The binder covers a surface of short helices and loops where acidic side chains lie beside a hydrophobic patch and a few basic residues. This surface belongs to a peptide maturation system acyl carrier-related protein from Eubacteriales, and the binder is an antibody Fv.

Target sequence: MEQEKKLESIFEKYTNICFDDMDNRFKNIPLLDTELNIRPIILMLVLLDIESQYSIKLSRSKVINGEFSTFNSILKMIEEN

Starting design: VH: EVQLVQSGAEVKKPGESLKISCKGSGYTSTLFSIGWVRQMPGKGLEWMGMIFFPFSLTRYSPSFQGQVTISADKSITTAYLQWSSLKASDTAMYYCARFSYLRDELGKMPWGQGTLVTVSS VL: DIVMTQTPLSSPVTLGQPASISCRSSQSLVKNNGDSLLSWLQQRPGQPPRLLIYKASNRGSGVPDRFSGSGAGTDFTLKISRVEAEDVGVYYCMQYFQGPYTFGGGTKVEIK

Here is the predicted structure of the unmutated complex.
């Protein structure tokens, strides 16, 4: 819950998207889907801010292998750290 | 800048089908939903259902489930409300409204001008 | 379904005087982030509805500052500090906390 709220805030900051107003099913939409209009450089900024705000390091191999792909999958990565 | 233009008024007989439209313009993103609202003559507003545009995901109010079909054509930014068999009780004004999921659009909720549907024998 | 109850049903007001409209929901409208997902709409005679307030207290784009919203959870208030002739119409609260979205029954504001 508190982790989810923080992640919602980070995404709003960099993407202008209010995930907190969305049905949970919409949090499984691939972030690079053209309908979301999120550039890959923006996701890199999100990654760096996640690491800063949660004081963690996310596995770069997991990021590259596609686990850093949806709001919910990223939240799971944060929770497993 | 975002505008919703609805199709024109309709006069129909019971049992006939009807599909009305709500065309949007001025959008730069598809991250929104279109909702349909009924207003019966002299009455308040009733939420019928909505469609989440990116994936055409629909949700209906229980009293309208199975009574109407909501759909969209993303290529022309248009949502539709459709009846297979109209009843006299369907006589009402029908509005569409847009709900954005972008932070800088939360203070905006464009409404269509309305489509008057009259169903009488 | 979340029931929205508005009072009063009719609010005749002297031009230039304040008006206050109440809305009560049958359950809390507070999301995890602390926001109350309650909007106020204005419908002038012969016109479609127009957004006045979103998230209980935020004015919509282009809405005059004489309109203000307050409240949280289950109890909400719309205030018009100085009613003008153009404010005549029916005002609705709407919850968008969960589907199906629902409206209050409406409050008619008129000049007496």

The structures and binding effects described here may be realistic, but all are computed and none is measured. Binder residues carry H: for the heavy chain or L: for the light chain, and target residues have no prefix. Numbering runs sequentially along each chain and follows no antibody scheme. Each variant is made from and compared with the running best, initially the starting design.

## Variant 1: L:N32→K

Q: In CDR-L1, L:N32 only grazes the target's M1 and K5. What does a longer, positively charged lysine do here?

A: The mutation is predicted to be neutral. The lysine merely brushes M1 and finds no acidic partner, which may be why its charge adds nothing. The starting design stays.

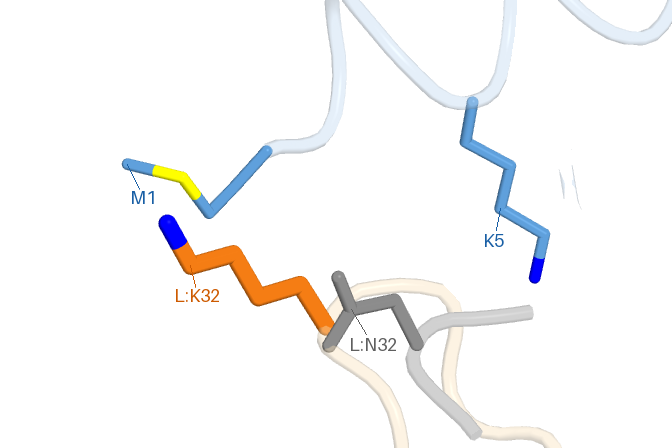
L:N32→K near M1 and K5, with the old side chain in gray, the new one in orange and target residues in blue. In every panel, a dashed line is a polar contact in that particular model; the description keeps to bonds found in a majority of the models.

## Variant 2: H:S29→M

Q: H:S29, in CDR-H1, has no lasting contact with the target. Does the reach of a methionine make a difference?

A: It is predicted to be harmless but no improvement, and is not kept. Methionine skims E35, L36 and N37, probably too lightly to bury much surface.

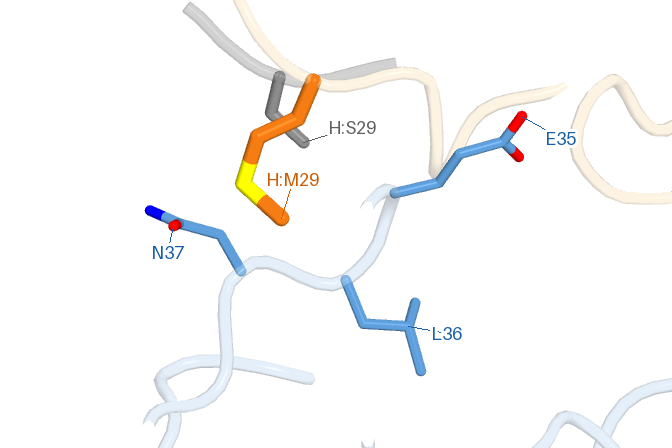
H:S29→M with target residues E35, L36 and N37.

## Variant 3: H:S29→T

Q: What if the same unengaged serine becomes threonine, keeping its hydroxyl and adding a methyl group?

A: The prediction is again neutral, and serine stays. Threonine also forms no stable contact, while nearby H:L31 loses touch with L36. Position H:29 seems to have little say in this interface.

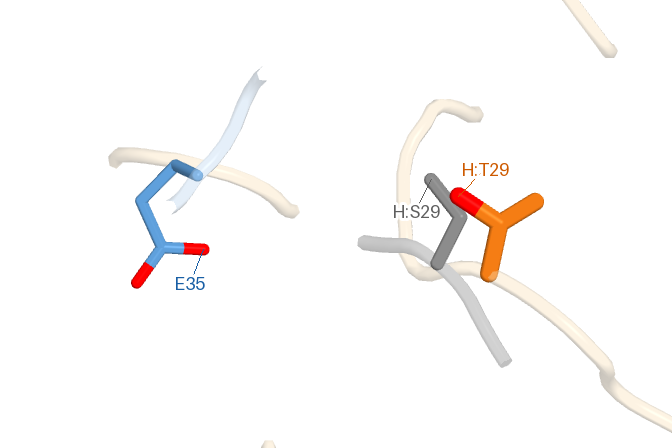
H:S29→T with target residue E35.

## Variant 4: L:N33→D

Q: L:N33, in CDR-L1, rests against D20 and hydrogen-bonds to it. What follows when its amide becomes a negatively charged carboxylate?

A: Aspartate is predicted to be neutral and is not adopted. It lies against K5 and D20, and its backbone hydrogen-bonds to K5, but its charge sits near the acidic E8 and D20. The new contacts and the repulsion may roughly cancel.

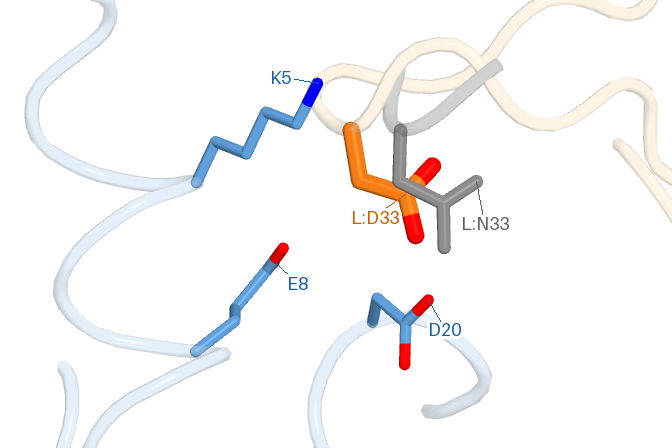
L:N33→D with target residues K5, E8 and D20.

## Variant 5: H:F55→G

Q: The ring of H:F55, in CDR-H2, leans on the target's I29 and D33. What happens when glycine removes the side chain altogether?

A: This is predicted to be beneficial, and the variant becomes the running best. The glycine backbone hydrogen-bonds to E35, H:P54 meets L36, and H:L57 reaches I29. H:T30 moves its hydrogen bond from the side chain of E35 to its backbone. Losing the ring, or gaining glycine's flexibility, plausibly lets the whole loop settle more closely.

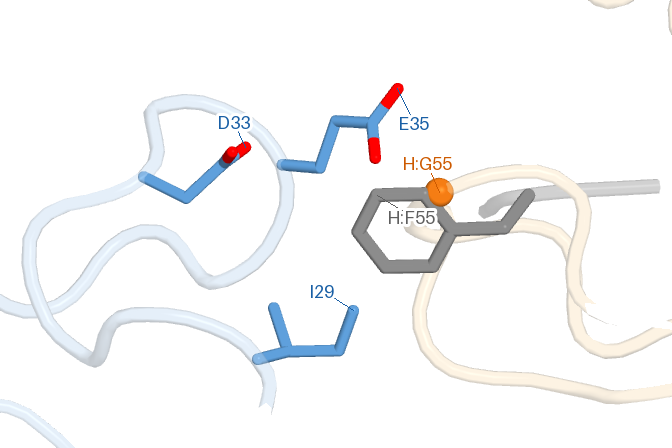
H:F55→G with target residues I29, D33 and E35.

## Variant 6: H:D104→N

Q: In CDR-H3, H:D104 hydrogen-bonds to N16. How does asparagine, similar in shape but uncharged, compare?

A: The swap is predicted to be harmless, with no gain, so aspartate remains. Asparagine has no steady hold on the target, which suggests that this hydrogen bond is worth little. Exposed polar groups can often bond to water just as well.

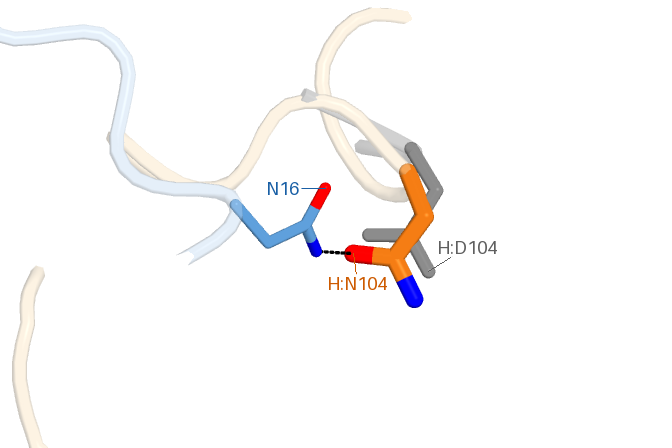
H:D104→N with target residue N16.

## Variant 7: H:F53→H

Q: H:F53, in CDR-H2, makes only glancing contact with E35. What does a smaller, more polar histidine ring do?

A: Histidine is predicted to be deleterious and is dropped. It does not engage the target, and although H:L102 gains I17, H:F52 and H:L57 lose I29 and H:P54 lets go of L36. The phenylalanine probably supports the loop shape that places its neighbors.

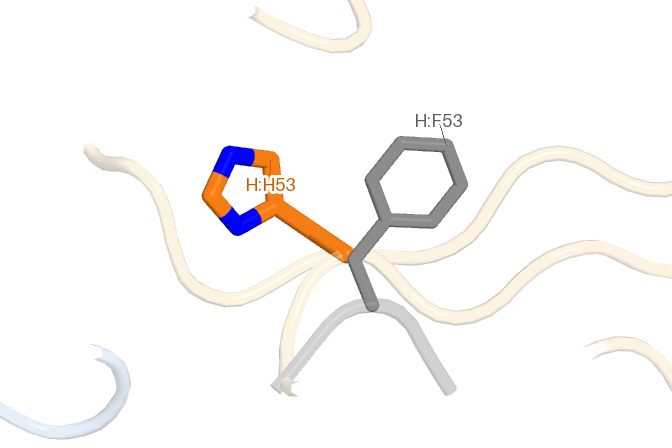
H:F53→H, with no target residue close enough to be drawn.

## Variant 8: H:R59→P

Q: H:R59, in CDR-H2, forms a salt bridge with D23 but also lies against the like-charged R25. How does proline fare in its place?

A: The predicted effect is harmful, so arginine stays. Proline holds neither residue, and the same CDR-H2 contacts with I29 and L36 disappear as H:L102 gains I17. The cost may come from the lost salt bridge, from proline's constraint on the backbone, or from both.

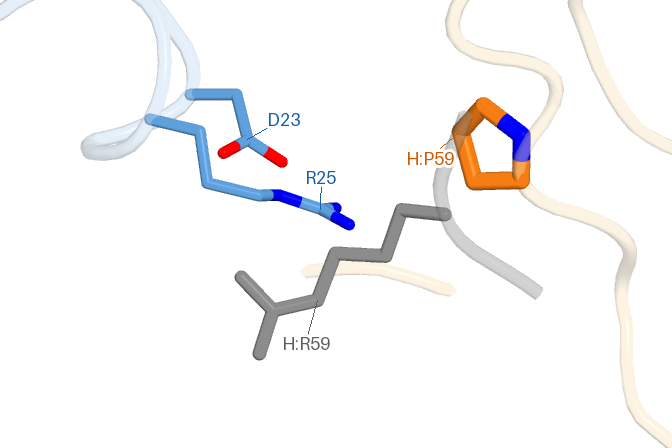
H:R59→P with target residues D23 and R25.

## Variant 9: H:M50→I

Q: H:M50, also in CDR-H2, touches the target's F26. What comes of isoleucine, likewise hydrophobic but branched?

A: The mutation is predicted to be deleterious and is left behind. Isoleucine makes no lasting contact. H:P54 picks up F26 but loses L36, and H:F52 and H:L57 part from I29. Reaching F26 from here seems to depend on methionine's length and flexibility.

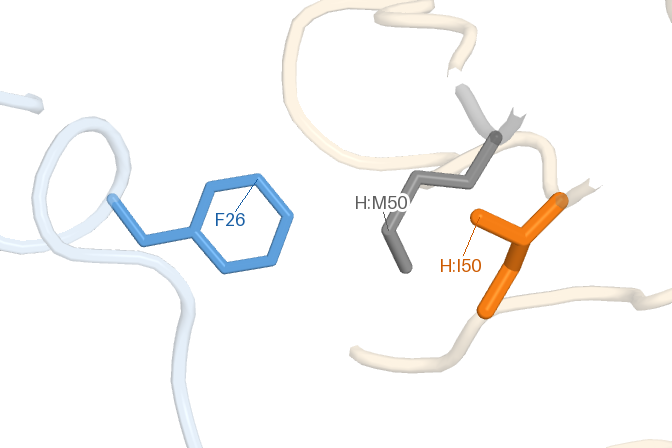
H:M50→I with target residue F26.

## Variant 10: H:L31→V

Q: H:L31, in CDR-H1, sits among the hydrophobic I17, M22 and L36. What is the effect of valine, one carbon smaller?

A: Valine is predicted to be helpful and joins H:G55 in the running best. It keeps I17 and L36 but gives up M22. Elsewhere H:L102 meets I17 and L:K31 meets D20, while H:F52 eases away from I29 and H:K74 lies less closely against E35. A smaller side chain may let the Fv seat better, though these mixed changes offer no clear explanation.

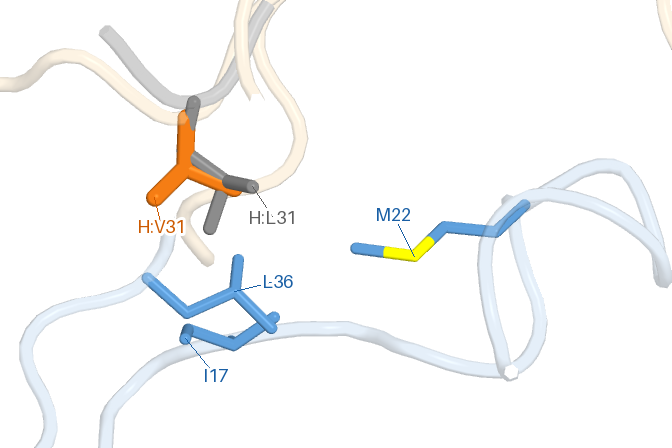
H:L31→V with target residues I17, M22 and L36.

## Variant 11: H:L57→V

Q: H:L57, in CDR-H2, spans F26 and I29. What does the same shortening do here?

A: This time the prediction is neutral, and leucine is retained. Valine holds only F26, but H:F52 regains I29 and H:Y101 reaches F26. Other residues apparently make up for the lost contact.

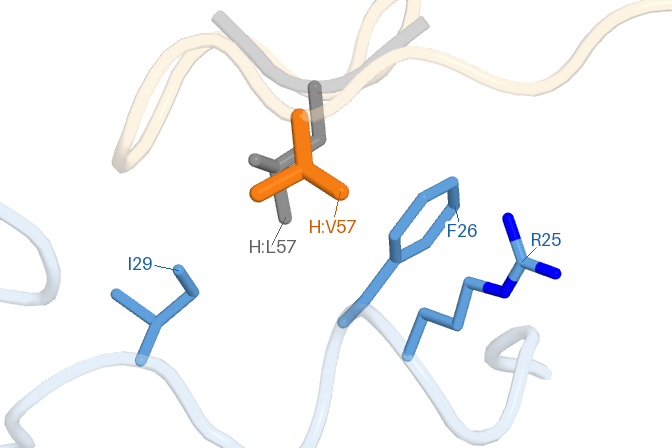
H:L57→V with target residues R25, F26 and I29.

## Variant 12: H:S33→M

Q: The small H:S33, in CDR-H1, just brushes F26. What happens with a long, hydrophobic methionine near that ring?

A: It is predicted to be strongly deleterious, and serine stays. Methionine forms no stable target contact, H:M50 loses F26, and the salt bridge from H:K74 to E35 breaks, although H:P54 gains I29 and H:Y101 gains F26. There is probably too little room, so the added bulk displaces its neighbors.

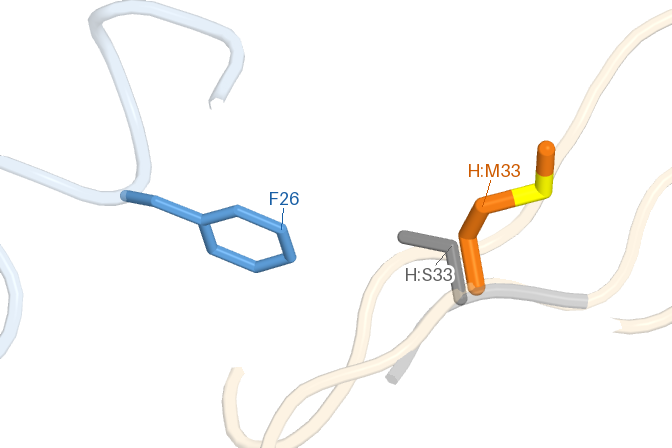
H:S33→M with target residue F26.

## Variant 13: H:R103→Y

Q: H:R103, in CDR-H3, lies along E12, N16 and C18, forming a salt bridge with E12 and hydrogen bonds to E12 and N16. How does tyrosine compare?

A: The mutation is predicted to be very harmful and is discarded. The variant cannot be placed reliably on the target, so its contacts are unknown. Losing the charge that pairs with E12 is a reasonable but tentative explanation.

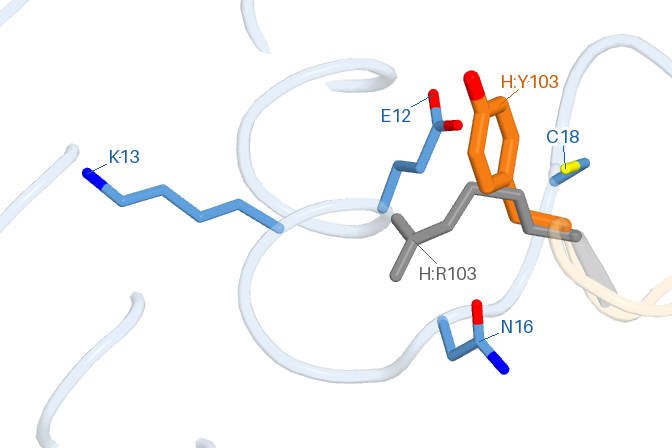
H:R103→Y with target residues E12, K13, N16 and C18.

## Variant 14: L:N33→K

Q: In the running best, L:N33 now only skims K5 and D20. What does lysine do at this position?

A: Lysine is predicted to be beneficial and enters the running best. It forms a salt bridge with E12, rests on D20 and hydrogen-bonds to D20 through its own backbone, as L:N32 now does too. Meanwhile H:L106 loses C18, and L:D35 comes near the like-charged D21. A long, positive side chain on this acidic stretch seems to outweigh those costs.

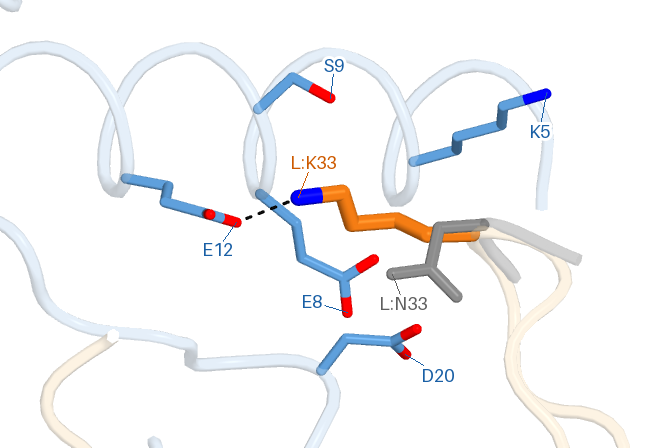
L:N33→K with target residues K5, E8, S9, E12 and D20.

## Variant 15: L:K33→R

Q: L:K33 links E12 and D20. What changes when arginine carries the same charge on a broader head?

A: The exchange is predicted to be neutral, so lysine stays. Arginine preserves the E12 salt bridge and the backbone bond to D20, touches K5 and S9, and hydrogen-bonds to S9. The shared charge and reach appear to matter more than the extra contacts.

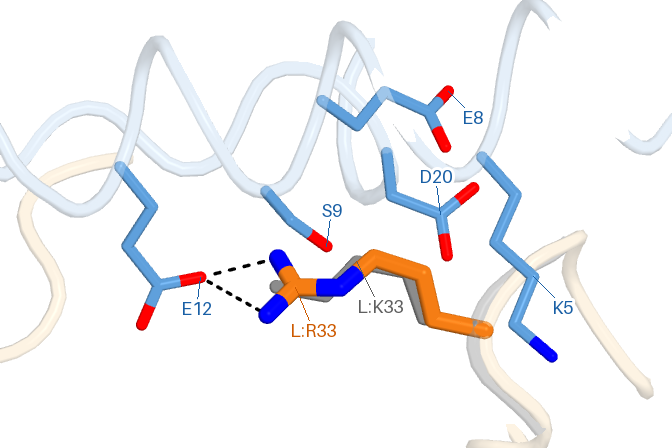
L:K33→R with target residues K5, E8, S9, E12 and D20.

## Variant 16: H:R103→W

Q: H:R103 now lies against E12, forms a salt bridge with it and shares a backbone hydrogen bond with N16. What does tryptophan's broad ring do there?

A: The predicted effect is severely deleterious, and arginine is kept. Tryptophan contacts E12 and C18 and retains the backbone bond, but the salt bridge is gone and H:M50 loses F26. Together with the tyrosine result, this suggests that aromatic bulk cannot replace a flexible, positive side chain here.

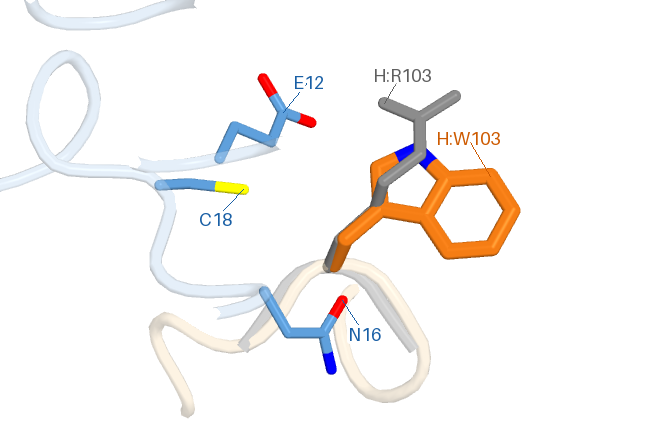
H:R103→W with target residues E12, N16 and C18.

## Variant 17: L:K33→G

Q: L:K33 engages E12 with its charge and D20 partly through its backbone. What happens when glycine leaves only the backbone?

A: Glycine is predicted to be harmful and is not taken forward. It only grazes K5, with the bonds to E12 and D20 gone. L:K31 also loses its hydrogen bond to the D20 backbone, though L:D35 moves clear of D21. The lysine side chain likely helps hold the surrounding loop against the target.

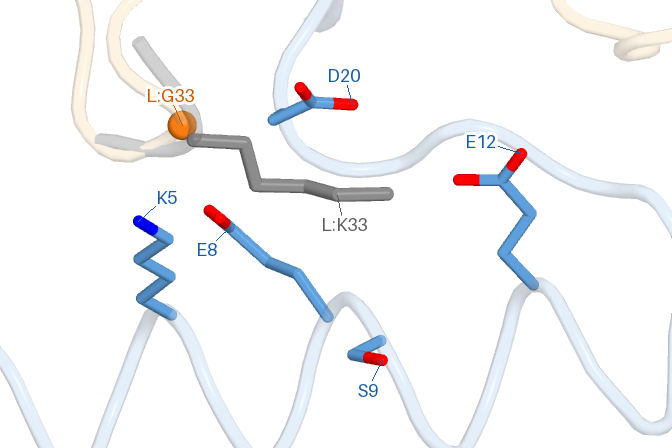
L:K33→G with target residues K5, E8, S9, E12 and D20.

## What this target wants from a binder

The overall best is variant 14, which combines H:F55→G, H:L31→V and L:N33→K. Together these mutations are predicted to be highly beneficial relative to the start, and the interface is modelled with confidence.

Final design: VH: EVQLVQSGAEVKKPGESLKISCKGSGYTSTVFSIGWVRQMPGKGLEWMGMIFFPGSLTRYSPSFQGQVTISADKSITTAYLQWSSLKASDTAMYYCARFSYLRDELGKMPWGQGTLVTVSS VL: DIVMTQTPLSSPVTLGQPASISCRSSQSLVKNKGDSLLSWLQQRPGQPPRLLIYKASNRGSGVPDRFSGSGAGTDFTLKISRVEAEDVGVYYCMQYFQGPYTFGGGTKVEIK

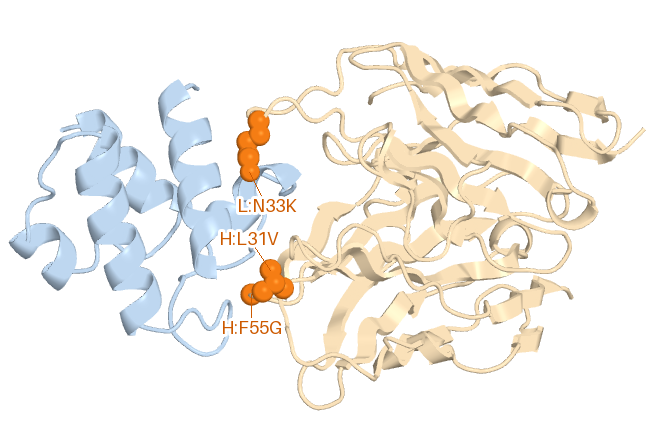
The final complex, with the target in pale blue, the binder in pale orange and the side chains that differ from the start as orange spheres.

On the acidic surface, the predictions favor long, positive side chains that reach E12: arginine at H:103, and lysine or arginine at L:33. They also favor keeping H:R59 opposite D23. Salt bridges from H:K74 to E35 and L:K55 to D21, and the backbone bond from H:Y101 to C18, appear in the model but are not tested by mutation.

On the hydrophobic patch, the predictions favor fit over size: valine at H:31 against I17 and L36, methionine at H:50 and leucine or valine at H:57 against F26, and glycine at H:55 beside E35. Phenylalanine is preferred to histidine at H:53, probably for the shape it gives the loop.

The predictions argue against aromatic rings at H:103, bulk at H:33, proline at H:59, isoleucine at H:50 and glycine at L:33. The mutations tried at H:29, H:104 and L:32 make little predicted difference.